Student: How does an antibody grip a site where exposed prolines and aromatic rings lie among charged side chains? It has to cover the greasy parts while accommodating the charges. My target is a thioredoxin family protein from Bacteroidota, and the binder is an antibody Fv.

Target sequence: MGDKTEPLLLLDFQATWCEPCKWSEPVMEQVLRHFGDRIVLEKIDIDKFPERAREFHVLSVPTFVLLRDGKEIWRYRGFDSAPAMIRMMEPLLSV

Starting design: VH: QVQLVQSGAELKKPGASVKLSCKASGYTFTDYGISWVKQATGQGLEWIGEIALWIDETYYNEKFKGRATLTADKSTSTAYMELRSLRSEDSAVYFCARSGVPGVPDIWGTGTTVTVSS VL: DIQMTQSPSSLSASVGDRVTITCKASDHIYEYLAWYQQKPGQAPRLLISGASTLHTGVPSRFSGSGTGKDYTLTISSLQPEDFATYYCQQNFKRPLTFGGGTKVEIK

Tutor: Every structure and outcome here is a model's prediction, with no laboratory measurement behind it. H: and L: mark the binder's heavy and light chains, each numbered sequentially, and target residues have no prefix.

At the start, the heavy chain lies against the helical residues Pro26, Val27, Gln30 and Pro83, and against Phe79 in a loop. The light chain covers Trp17 through Pro20 and Trp23, and reaches Val61 and Arg77.

Student: What does H:Trp54Tyr do in CDR-H2?

Tutor: It is predicted to improve binding, and becomes the working design. The tryptophan packs against Val27 and makes a backbone hydrogen bond with Gln30, whereas the tyrosine rests on Pro26. Elsewhere, H:Tyr32 gains contact with Pro83 and L:Phe92 leaves Cys18. Aromatic faces pair well with proline rings, so the smaller ring may sit more comfortably on this helix.

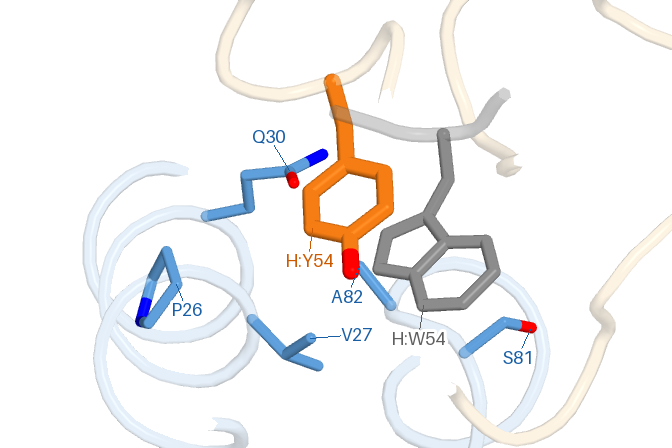
H:Trp54Tyr near Pro26, Val27 and Gln30, with the old side chain gray, the new one orange and target residues blue. Each close-up shows one of several predicted models, with close polar atoms joined by dashes; the text counts only contacts that most of the models share.

Student: And H:Ile55Thr, L:Tyr32Phe and L:Ser52Asn together?

Tutor: That design ranks higher, so all three are carried forward. In CDR-L1, the tyrosine touches Pro20 and hydrogen bonds to the Val61 backbone. Phenylalanine gives up that bond but nestles against Pro20, Val61 and Pro62, a nonpolar patch that may suit a plain ring. H:Thr55 keeps the isoleucine's contact with Pro26, and neither residue at L:52 steadily touches the target. No single mutation can take the credit.

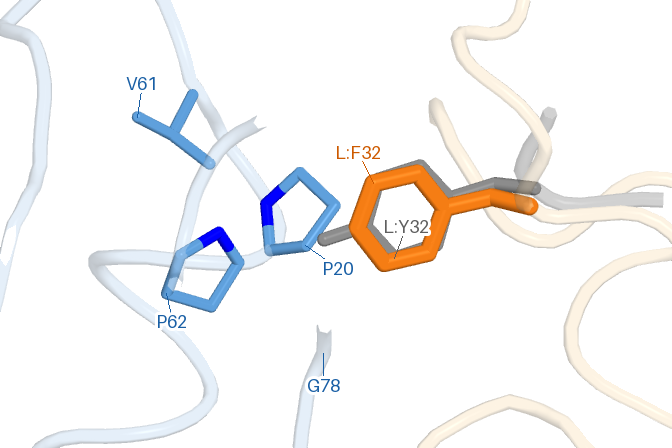
L:Tyr32Phe beside Pro20, Val61 and Pro62.

Student: What about H:Gly100Asp in CDR-H3?

Tutor: This one is expected to hurt, and it is dropped. The glycine only grazes Asp80 and Ser81. Aspartate hydrogen bonds with Ser81 but brings its negative charge close to Asp80, and that repulsion probably outweighs the gain. L:Phe92 also loses contact with Trp17.

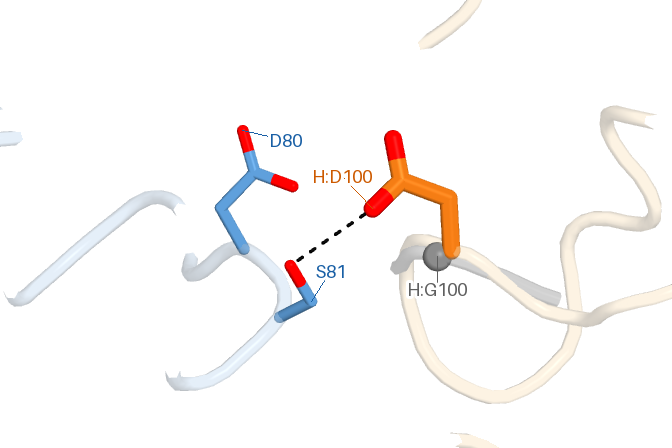
H:Gly100Asp next to Asp80 and Ser81.

Student: How does L:His55Gln in CDR-L2 fare?

Tutor: It ranks about the same, so the histidine stays. Neither side chain has a steady contact with the target. L:Phe92 leaves Trp17 here too, which suggests that this contact matters little.

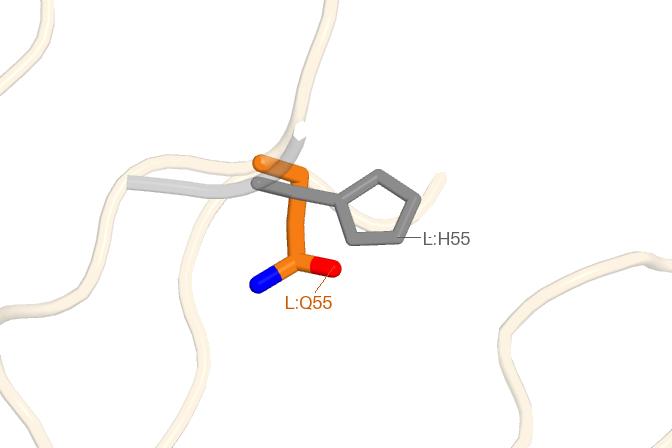
L:His55Gln, with no target residue near enough to draw.

Student: Suppose we combine H:Asp31His, H:Pro102Leu and L:Arg94Leu.

Tutor: The combination is predicted to impair binding severely, and is set aside. In the working design, H:Asp31 in CDR-H1 touches Pro83, H:Pro102 in CDR-H3 touches Phe79, and L:Arg94 in CDR-L3 lies against Trp23. The variant has no reliable placement on the target, so I cannot describe new contacts or say which mutation is responsible.

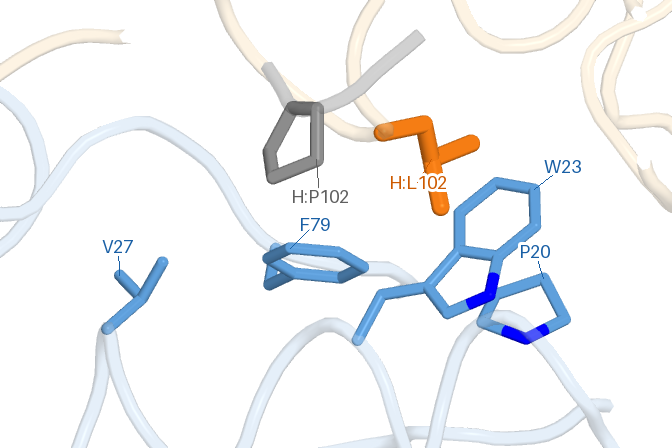
H:Pro102Leu near Trp23, Val27 and Phe79, with the variant laid onto the earlier design's pose.

Student: What happens with L:Arg94Asp alone?

Tutor: It ranks far lower, and the arginine stays. Arginine's long, positively charged side chain is well suited to lying along the ring of Trp23. The short aspartate loses that contact and, despite a backbone hydrogen bond with Glu19, puts acid beside acid. Lost packing and repulsion probably both contribute.

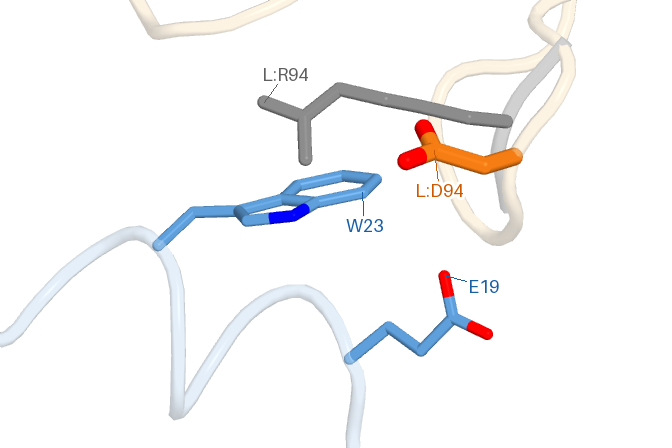
L:Arg94Asp beside Glu19 and Trp23.

Student: And L:Phe32Val with L:Lys93His and L:Arg94Asn?

Tutor: Together they are expected to hurt badly, and none is kept. They remove the ring against Pro20, Val61 and Pro62, the arginine against Trp23, and a CDR-L3 lysine that merely brushes Glu19 and Trp23. No dependable pose emerges. Valine and asparagine may be too short to cover those surfaces, but their effects cannot be separated.

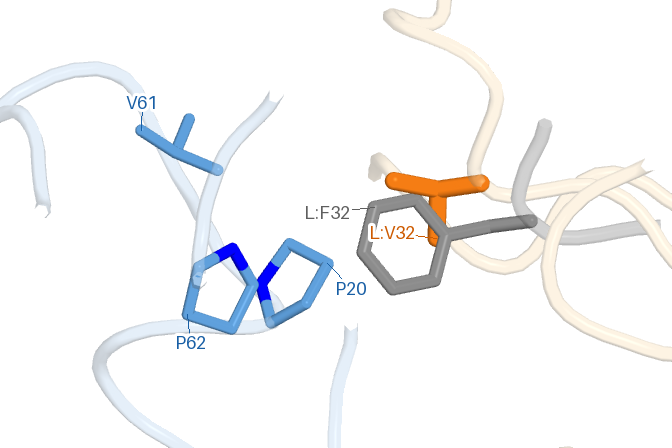
L:Phe32Val by Pro20, Val61 and Pro62.

Student: What do H:Thr55Leu, H:Gly100Asn and L:Leu96Met do as a group?

Tutor: They rank much lower, leaving the working design unchanged. Locally, things look fine: H:Leu55 still touches Pro26, H:Asn100 hydrogen bonds to Asp80, and L:Met96 in CDR-L3 presses on Trp23, which the leucine only skims. However, H:Tyr32 loses Ser81 and Pro83, while H:Tyr54 trades Pro26 for a backbone hydrogen bond with Gln30. The heavy chain may be nudged off its proline contacts, though by which mutation is unclear.

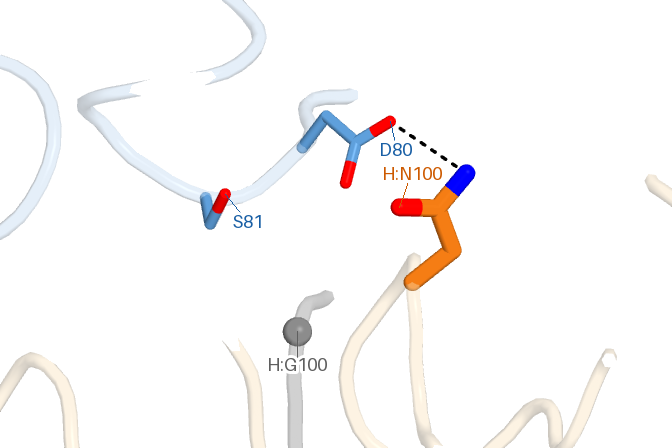
H:Gly100Asn alongside Asp80 and Ser81.

Student: What is the prediction for H:Tyr54Asp?

Tutor: It is predicted to impair binding greatly, so tyrosine remains. In the working design the ring covers Pro26 and Val27, and with aspartate the model finds no convincing pose. A small, charged group is costly to bury and offers little nonpolar surface, which probably explains why either aromatic residue does better here.

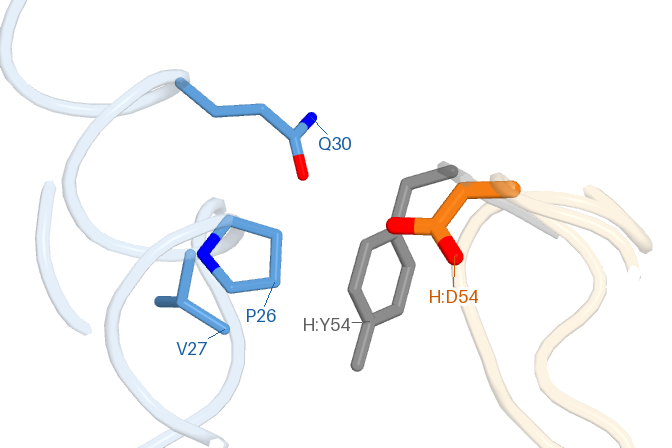
H:Tyr54Asp near Pro26, Val27 and Gln30.

Student: How about L:Glu31Asp, L:Phe32Ile and L:Arg94Val?

Tutor: This design ranks far lower and is discarded. Beforehand, L:Glu31 in CDR-L1 forms a salt bridge with Arg77, L:Phe32 covers the patch around Pro20, and L:Arg94 meets Trp23. Afterward the pose is too uncertain to read. Branched hydrophobic residues may be poor substitutes for a flat ring and a long cation, but this design does not test either separately.

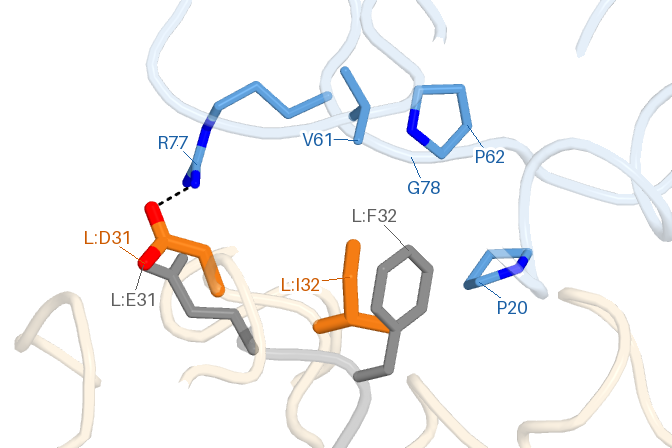
L:Phe32Ile and L:Glu31Asp near Pro20, Val61, Pro62 and Arg77.

Student: What does L:Gly50Tyr do in CDR-L2?

Tutor: It is expected to help, and joins the working design. Glycine makes no steady contact. Tyrosine packs against Arg77 and Gly78, hydrogen bonds to the Val61 backbone and makes a backbone hydrogen bond with Arg77. It seems to fill unused space with a ring while also satisfying polar groups. Other contacts appear too: H:Val101 with Phe79, H:Pro102 with Val27, and L:Phe32 with Cys18.

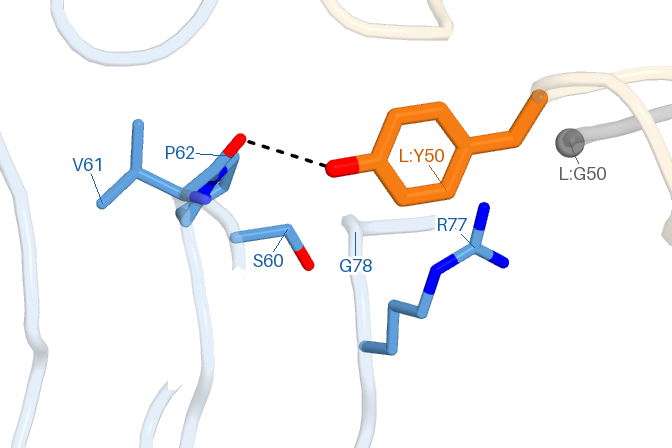
L:Gly50Tyr among Val61, Arg77 and Gly78.

Student: And L:Glu31Asp by itself?

Tutor: No real change in binding is predicted, so glutamate is retained. The shorter acid still forms the salt bridge with Arg77. That hints that the earlier combination suffered from its mutations at L:32 or L:94, although it also lacked L:Tyr50.

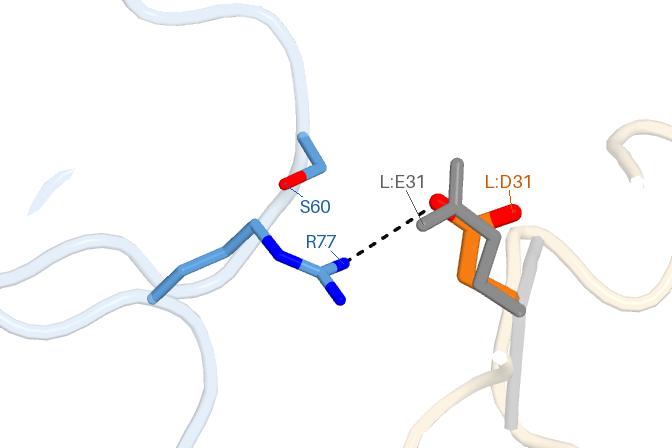
L:Glu31Asp near Ser60 and Arg77.

Student: What about H:Pro102Ile?

Tutor: That mutation is expected to hurt a great deal, and the proline stays. By now it sits against Trp23, Val27 and Phe79. Isoleucine keeps Phe79, adds a backbone hydrogen bond with it and touches Gly78, but loses Trp23 and Val27. H:Tyr54 also loses contact with Gln30. Proline's compact ring and restricted backbone may hold CDR-H3 in a shape that reaches both the helix and the loop.

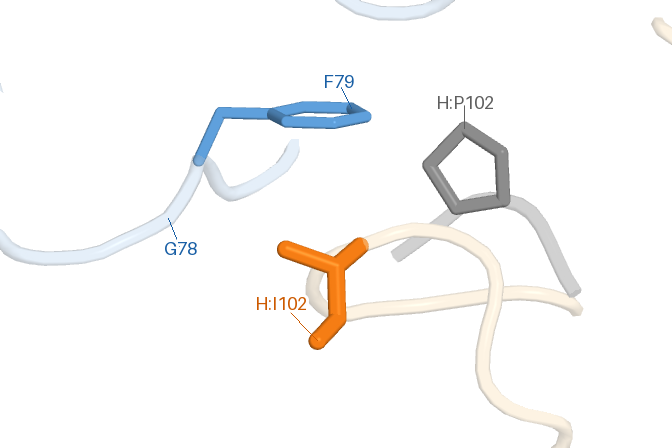
H:Pro102Ile beside Gly78 and Phe79, with the old binder laid onto the new pose.

Student: How does L:Lys93His do alone?

Tutor: It ranks roughly level with the working design and is not adopted. Lysine has only a glancing contact with Trp23, while histidine touches Glu19 and hydrogen bonds to it. The contacts do not explain why this brings no gain, though an exposed hydrogen bond may simply replace one with water.

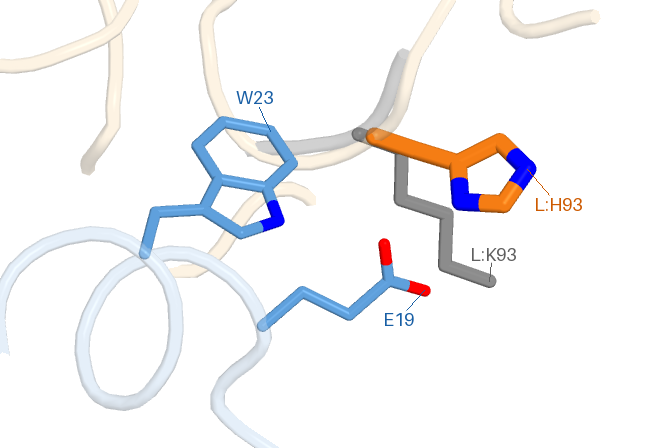
L:Lys93His near Glu19 and Trp23.

Student: And H:Glu57Gln, H:Val104Ile and L:His55Gln together?

Tutor: They are expected neither to help nor to hurt, and are left out. These positions, in CDR-H2, CDR-H3 and CDR-L2 respectively, make no steady target contact before or after, which fits the unchanged ranking.

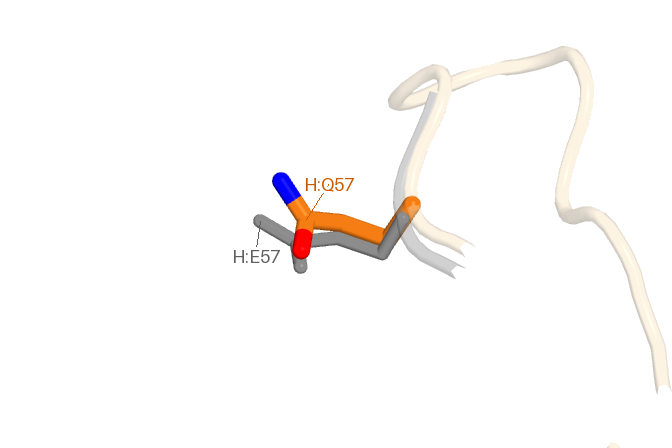
H:Glu57Gln, with no target residue close enough to show.

Student: Which design is best overall?

Tutor: The one carrying H:Trp54Tyr, H:Ile55Thr, L:Tyr32Phe, L:Gly50Tyr and L:Ser52Asn. It ranks far higher than the start, and its interface is predicted with confidence. In it, L:Asn52 also hydrogen bonds to Arg77.

Final design: VH: QVQLVQSGAELKKPGASVKLSCKASGYTFTDYGISWVKQATGQGLEWIGEIALYTDETYYNEKFKGRATLTADKSTSTAYMELRSLRSEDSAVYFCARSGVPGVPDIWGTGTTVTVSS VL: DIQMTQSPSSLSASVGDRVTITCKASDHIYEFLAWYQQKPGQAPRLLISYANTLHTGVPSRFSGSGTGKDYTLTISSLQPEDFATYYCQQNFKRPLTFGGGTKVEIK

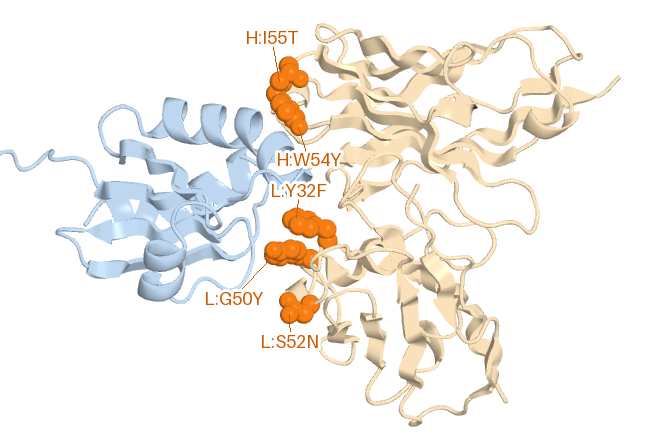
The whole final complex, with the target pale blue, the binder pale orange and side chains that differ from the start as orange spheres.

Student: So what does this target want from a binder?

Tutor: The predictions favor rings against its nonpolar surfaces: tyrosine at H:54 over Pro26 and Val27, proline at H:102 among Trp23, Val27 and Phe79, and tyrosine at L:50 between Val61 and Arg77. Phenylalanine at L:32 appears to suit Pro20 and Pro62, although it was never tested alone. They also favor arginine at L:94 against Trp23, and accept either acid at L:31 opposite Arg77.

They disfavor acids near Glu19 or Asp80, a small charged residue at H:54, and replacing H:Pro102 even with hydrophobic isoleucine. Conservative changes away from the interface make little difference, and an added hydrogen bond is not expected to make up for lost packing or like charges brought together.